# A nanobody against NifHD: design review

A phenylalanine ends the target chain, offering an aromatic ring for a binder to gather side chains around. The target is the nitrogen fixation protein NifHD from Thermodesulfobacteriales, possibly a single domain of it, and the binder is a nanobody.

Target sequence: MSKLCEIMAIVRPNKMLATKKALAEIGLPSFTAFPCFGRGRQAGRVGEISYPISPEVIEKAKDMGPTFIPKRIILAVVPEAMVEKVVQTIIKVNQTGQHGDGKIFVLPVEESYRVRTGEKNLEALF

Starting nanobody: DVQLQASGGGSVQAGGSLRLSCVASQNLSSFFAMGWYRQVPGSQRERVALIYGSGTDYAGSVEGRFTISRDNAKNSIYLQMNNLKPEDSAVYYCRAISYRDYWGQGTQVTVSS

Modelled complex:
């Protein structure tokens, strides 16, 4: 039985369309994406915020130094044999060489279940 | 759209061999995985073998006897089935796994004792 791994990728919001396209081109069956905020070496840019905020909050954020900035999390569970292909696909699309390009974590998955049918592990993925 | 054409089924005596073929209508590189499933009447389809870009997975009941392989130039996957047993009798289906799921028509394998 193949080992399963979760790929957690944290990427820039403006790279999501290209990332979705690249993952579709390698046939990745499914993945989940959701918004988040991150804090790292990249200084926060108020203009990268995709939701409305008040002028007062914007002005205060400029004065605070490093802040949380918008990111996207992509979660996918794949067989271990496919991890490298998926990881390199995400890197290729998202890499600019600048701080804030993101990070990818690969975590073991002990068990996976499809809620609808109770199918386990590999059968739950496909 | 994607079409999968399975062939190579037939009747064989126990201990014999068969080779199944599945030809896809497009490059295999666009699929996340491909493989073979089988179904006995009254049962659910079961996974026999999967091939990924860099690895394979086999059902325990066929490991060491069956070998899945791929020929990208011919857009094809194969299942070499050796040391066949009556329990291997089933309809075998080819599958291509992507964000859409594609199935071929079945090919019957019958193993007599």
């Amino acid at each position: 039985m193949s080992k399963l791994c979760e790929i957690m990728a944290i990427v820039r919001p403006n790279k999501m369309l290209a990332t979705k396209k690249a993952l579709a081109e390698i046939g990745l069956p499914s993945f989940t994406a959701f918004p988040c905020f991150g804090r790292g070496r990249q200084a926060g840019r108020v203009g990268e915020i995709s939701y409305p905020i008040s002028p007062e909050v914007i002005e205060k954020a400029k004065d605070m130094g490093p802040t949380f900035i918008p990111k996207r999390i992509i979660l996918a569970v794949v067989p271990e044999a496919m991890v490298e292909k998926v990881v390199q696909t995400i890197i290729k699309v998202n890499q600019t060489g600048q701080h804030g390009d993101g990070k990818i974590f690969v975590l073991p998955v002990e068990e996976s279940y499809r809620v609808r049918t109770g199918e386990k592990n590999l059968e739950a993925l496909f | 759209d994607v079409q999968l054409q399975a062939s190579g089924g037939g009747s064989v005596q126990a201990g014999g061999s068969l080779r199944l073929s599945c030809v896809a209508s497009q490059n295999l590189s666009s699929f996340f995985a491909m493989g073979w499933y089988r179904q006995v009447p009254g049962s659910q389809r079961e996974r026999v073998a999967l091939i990924y870009g860099s690895g394979t997975d086999y059902a325990g009941s066929v490991e060491g006897r069956f070998t899945i392989s791929r020929d990208n130039a011919k857009n094809s996957i194969y299942l070499q089935m050796n040391n066949l047993k009556p329990e291997d009798s089933a309809v075998y289906y080819c599958r291509a796994i992507s964000y859409r799921d594609y199935w071929g028509q079945g090919t019957q394998v019958t193993v007599s004792s």

Every structure here is predicted, and every effect comes from comparing computed interfaces, with nothing measured. Numbering is sequential along each chain and follows no antibody scheme. All mutations are on the binder.

At the start, the terminal target residue F126 meets binder F32 in CDR1, L50 and Y52 in CDR2, and R95 and I97 in CDR3. Binder framework residue R47 forms a salt bridge with target E123, while binder S54 and D57 hydrogen-bond to target A81 and S2, respectively.

## 1. L50→A + S98→G

With L50→A + S98→G, predicted affinity falls far below that of the running best, the starting design. Binder L50 rests against target L122 and F126, while S98 only grazes target G27 and P29. The variant cannot be placed reliably. Alanine may leave a hydrophobic gap, and glycine may loosen CDR3. Neither is kept.

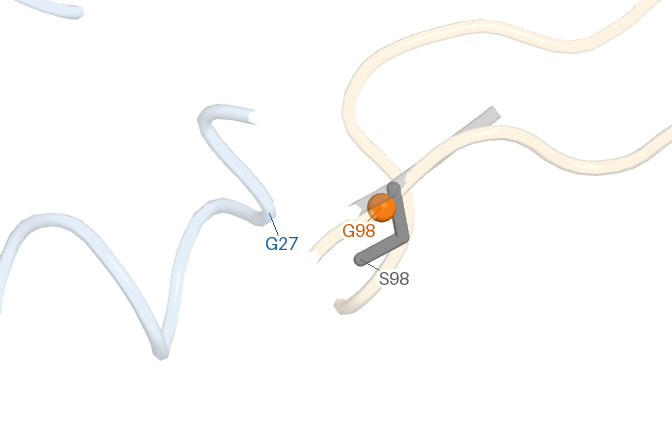
S98→G near target G27, with the old side chain in gray, the new in orange and the target in blue. Here and below, any dashes link polar atoms that lie close in one sampled model; the text follows the consensus of the predictions, so the two can differ.

## 2. S30→R + F32→H

What S30→R + F32→H does to predicted binding is reduce it sharply. Binder S30 skims target E25 to G27, but F32 fills a largely nonpolar patch formed by target G27, L28, P29, V78, M82, V86 and F126. No dependable pose emerges, and the pair is dropped. Histidine may be too polar for that patch, although the bulky arginine could also contribute.

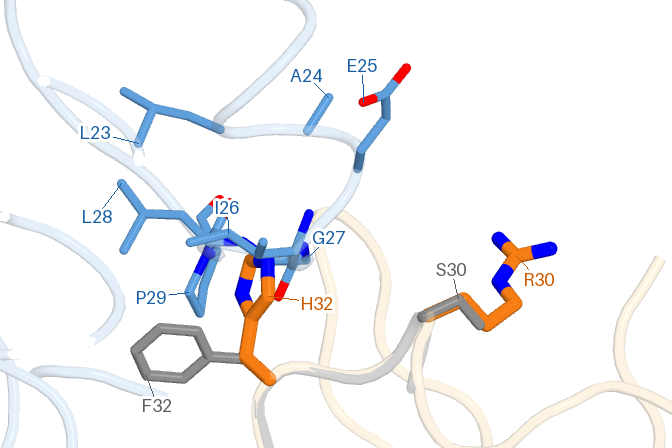
F32→H and S30→R overlaid on the earlier pose, beside target L23 through P29.

## 3. F32→M + L50→I

Predicted affinity for F32→M + L50→I goes down steeply. Both original side chains touch target F126, and both replacements remain hydrophobic, yet the model loses its confidence in the complex. Shape may therefore matter: methionine lacks the flat ring, and isoleucine branches closer to the backbone than leucine. The starting design stays.

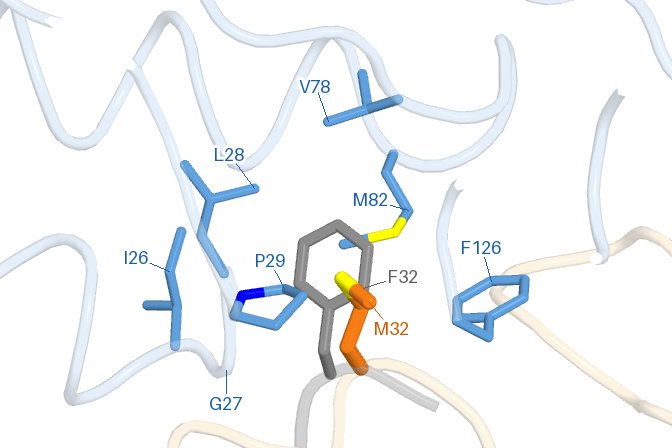
F32→M among target residues including L28, P29, V78, M82 and F126.

## 4. S29→G + Y52→V

The S29→G + Y52→V variant is predicted to bind far worse. Binder S29 hardly reaches target E25, whereas Y52 lies across target P79, M82 and F126. Valine probably cannot span that surface, and glycine could make CDR1 more flexible. The new contacts are uncertain, and both mutations are discarded.

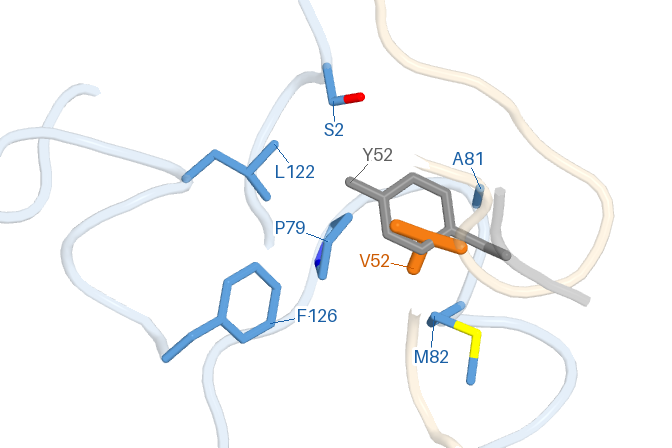
Y52→V with target S2, P79, A81, M82, L122 and F126.

## 5. F32→D + I97→P

F32→D + I97→P seems to hurt modelled binding severely. Binder F32 and I97 both contact target P29 and F126, and the variant has no trustworthy placement. Burying aspartate in a nonpolar patch would be costly, and proline could distort the CDR3 backbone. Either might suffice, and neither goes forward.

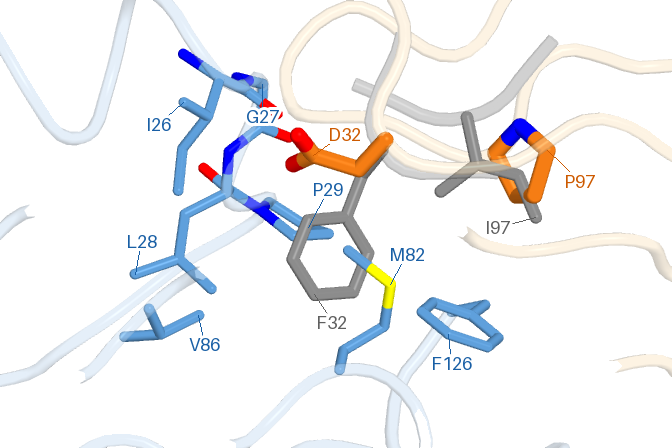
F32→D and I97→P overlaid on the earlier pose, near target P29, M82, V86 and F126.

## 6. S30→A + Y52→H

The computed effect of S30→A + Y52→H on binding is strongly detrimental. Binder S30 has only glancing contacts to lose, so suspicion falls on Y52. A smaller, more polar ring may cover target P79, M82 and F126 poorly, though no reliable pose confirms this. The running best is unchanged.

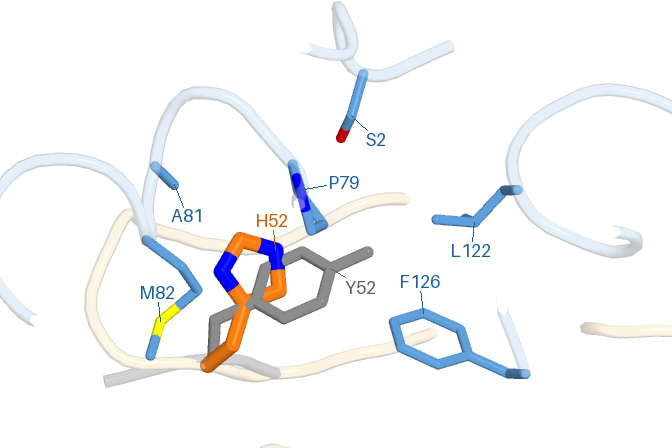
Y52→H overlaid on the earlier pose, near target P79, M82 and F126.

## 7. F32→R + S98→Y

With F32→R + S98→Y, predicted affinity decreases greatly relative to the running best. Arginine would bring a charge into the nonpolar patch around target L28 and V78, while tyrosine adds bulk where serine just brushes target G27 and P29. Either could explain why the variant finds no convincing fit, and both are dropped.

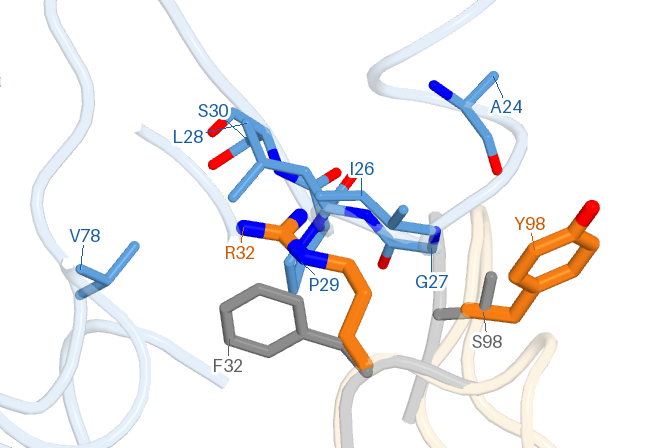
F32→R and S98→Y overlaid on the earlier pose, near target G27, L28, P29 and V78.

## 8. S54→T + T56→K

What S54→T + T56→K does to predicted binding is essentially nothing. Binder S54 gives up its hydrogen bond to the target A81 backbone, leaving threonine in faint contact. Lysine at 56 grazes target S2 just as threonine does. The hydrogen bond thus appears dispensable, but the pair offers no gain and is not adopted.

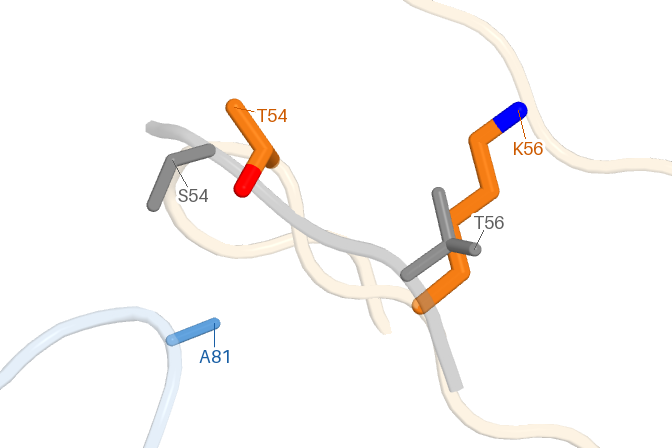
S54→T and T56→K beside target A81.

## 9. R95→W + S98→F

Predicted affinity for R95→W + S98→F drops a long way. Binder R95 lies against target F126, and S98 sits at the rim by target G27 and P29. Two rigid aromatic side chains may crowd the site or reshape CDR3, but the modelled complex is too uncertain to tell. Neither is retained.

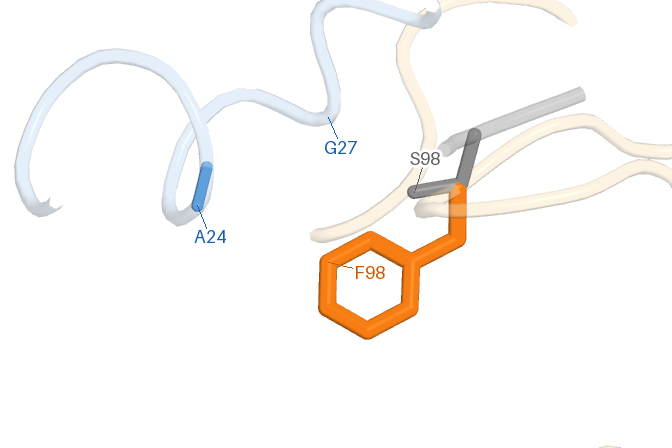
S98→F overlaid on the earlier pose, near target A24 and G27.

## 10. G53→D + D57→E

The G53→D + D57→E variant is predicted to bind better, and it becomes the running best. Binder G53 scarcely meets target M82, whereas aspartate reaches K85 on the same target helix and forms a salt bridge. Glutamate at 57 stays against target S2 and L122 but loses the hydrogen bonds to S2. The new charge pair is the likelier source of the gain, although this trial cannot separate the mutations.

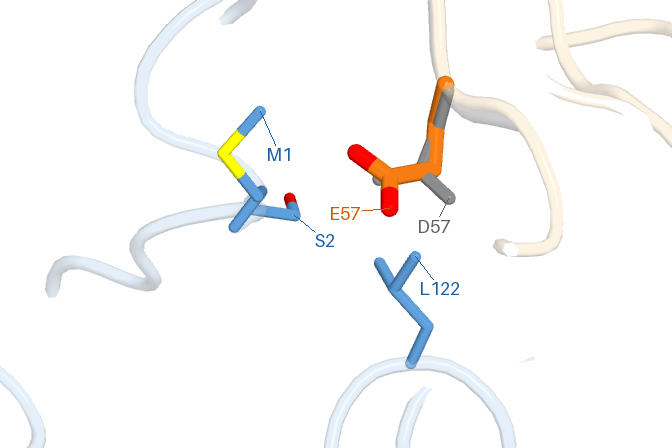
D57→E with target M1, S2 and L122.

## 11. G55→E + I97→L

G55→E + I97→L appears to damage predicted binding badly. Binder G55 lightly touches target A81, and I97 sits against target P29 and F126. No credible pose remains. The CDR2 turn may need glycine's backbone freedom, or leucine's different branching may fit poorly. The design from trial 10 stands.

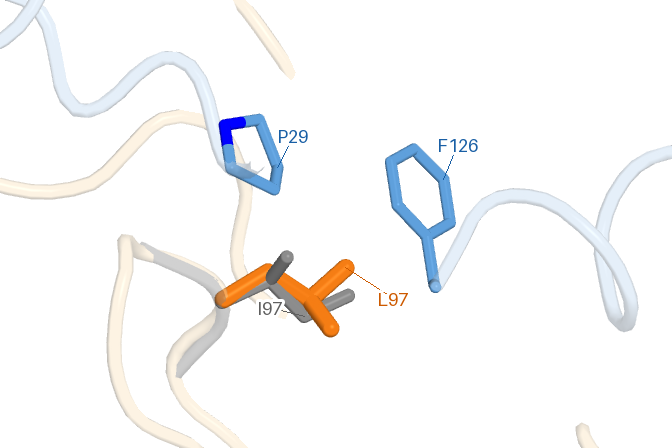
I97→L overlaid on the earlier pose, with target P29 and F126.

## 12. S30→F + S98→T

The effect of S30→F + S98→T on modelled binding is highly unfavorable. Both binder serines only skirt the target stretch from E25 to P29, so their contacts do not explain the loss, and the variant's placement is unresolved. Limited room along this rim is one possibility. Both serines stay.

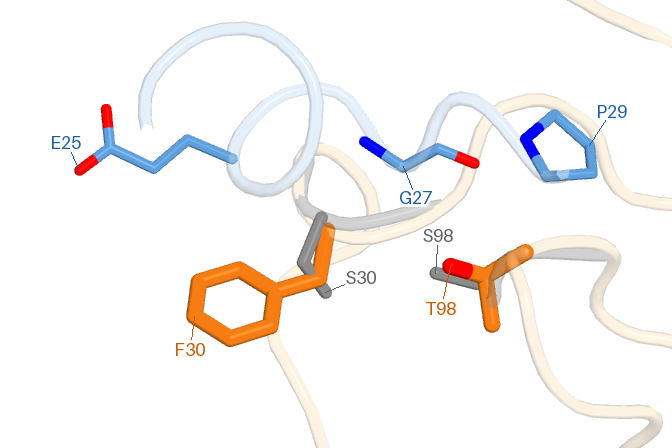
S30→F and S98→T overlaid on the earlier pose, with target E25, G27 and P29.

## 13. D53→G + Y99→V

With D53→G + Y99→V, predicted affinity decreases relative to the running best. Glycine loses the salt bridge to target K85 and merely brushes target M82. In CDR3, valine trades tyrosine's light contact with target G27 to P29 for firmer contact with target A24.

Elsewhere, binder Y52 gains a hydrogen bond to target S2 but leaves target F126, and binder S54 loses its bond to the target A81 backbone. The result fits a useful salt bridge without isolating it, and the pair is rejected.

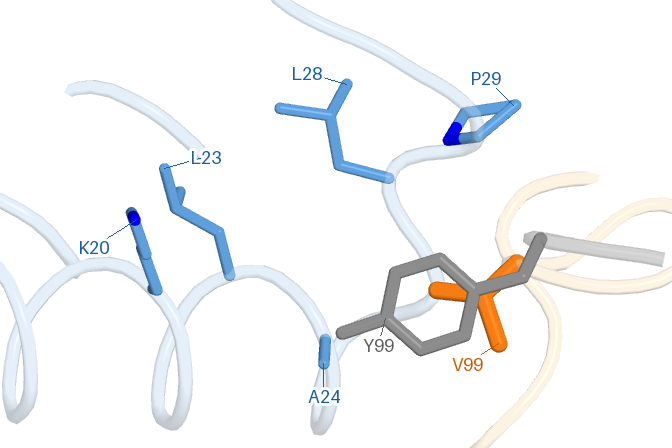
Y99→V with target K20, L23, A24, L28 and P29.

## 14. Y52→W + S98→W

What Y52→W + S98→W does to expected binding is weaken it drastically. Tryptophan keeps binder position 52 aromatic but may be too large for the space between target P79, M82 and F126. A second tryptophan could equally crowd target G27 and P29. The model settles on no clear arrangement, and neither is kept.

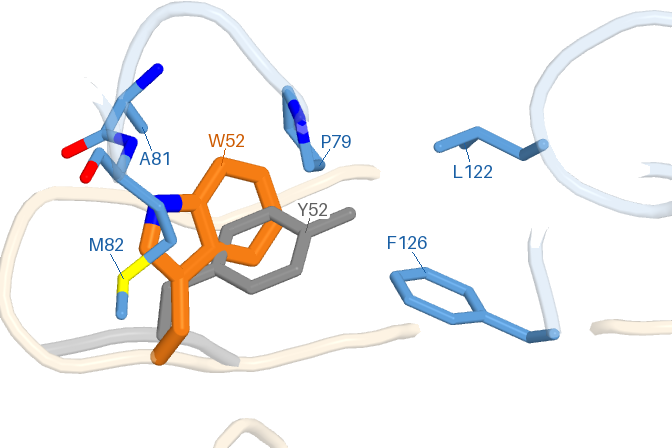
Y52→W overlaid on the earlier pose, with target P79, A81, M82, L122 and F126.

## 15. F31→L + Y52→R

Predicted affinity for F31→L + Y52→R goes down heavily. Binder F31 makes only marginal contact with target I26, though it might support the shape of CDR1. Arginine would replace the ring against target P79, M82 and F126 with a flexible, charged chain, a plausible mismatch. New contacts cannot be assigned, and the running best holds.

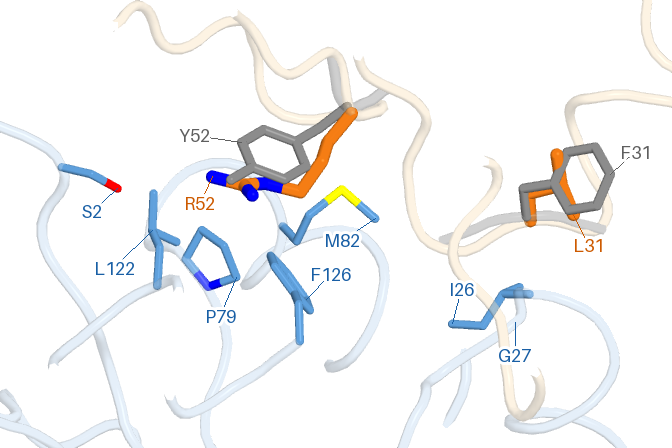
Y52→R and F31→L overlaid on the earlier pose, near target I26, P79, M82 and F126.

## 16. D53→E + E57→D

The D53→E + E57→D variant is expected to bind better, and it takes over as the running best. Glutamate at binder position 53 keeps the salt bridge with target K85, perhaps reaching it more comfortably. Aspartate at 57 regains a hydrogen bond to the target S2 backbone while staying against target S2 and L122. Charge is unchanged, which points to side-chain length at one or both positions.

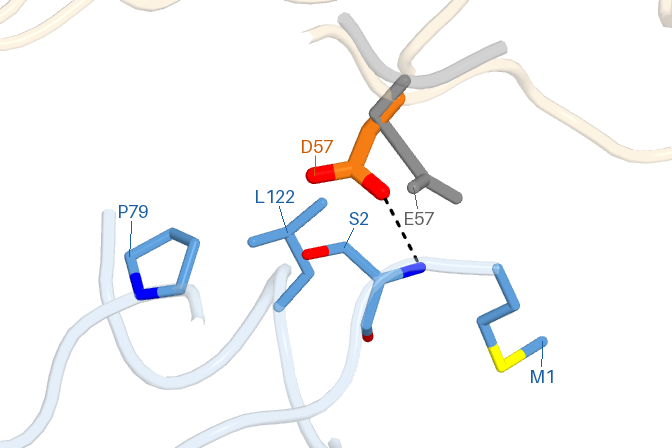
E57→D with target M1, S2, P79 and L122.

## 17. S29→Q + S98→N

S29→Q + S98→N seems not to matter for predicted binding. Glutamine, like serine, only skims target E25 and I26. Asparagine sits more firmly against target G27, and binder E53 adds contact with target M82, without evident benefit. Both positions apparently accept a somewhat larger polar residue, but the pair is not carried forward.

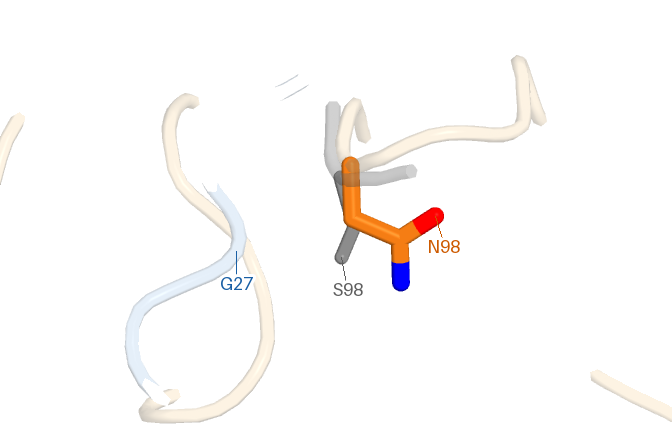
S98→N beside target G27.

## The resulting design

The overall best is the design from trial 16: DVQLQASGGGSVQAGGSLRLSCVASQNLSSFFAMGWYRQVPGSQRERVALIYESGTDYAGSVEGRFTISRDNAKNSIYLQMNNLKPEDSAVYYCRAISYRDYWGQGTQVTVSS

Its predicted binding is far better than that of the start, and its interface is modelled confidently. Because binder position 57 returns to aspartate, the only net mutation is G53→E. This comparison credits the gain to that mutation, most plausibly through the salt bridge with target K85.

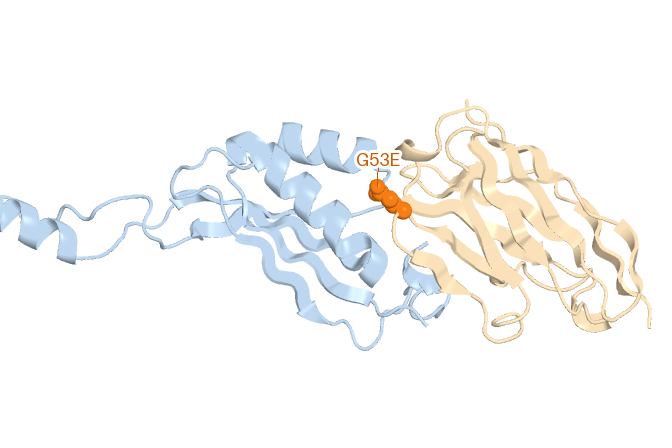
The whole final complex, with the target in pale blue, the binder in pale orange and G53→E as orange spheres.

## What this target wants

The predictions favor a closely fitted, mostly hydrophobic core around target F126. On the binder, that means phenylalanine at 32, leucine at 50, tyrosine at 52, arginine at 95 and isoleucine at 97. Every variant that alters this group fares far worse, even with conservative replacements. Each carries two mutations, however, so the individual requirements remain inferences.

Around the core, they favor an acid at binder position 53 facing target K85, with glutamate there and aspartate at 57 the best combination tried. Binder R47 pairs with target E123 but is untested. Binder positions 29, 54, 56 and 98 tolerate some polar replacements without predicted gain.

The predictions argue against adding charge to the core or resizing its side chains and, less certainly, against placing bulky residues at binder positions 30 and 98 beside the target's G27 loop.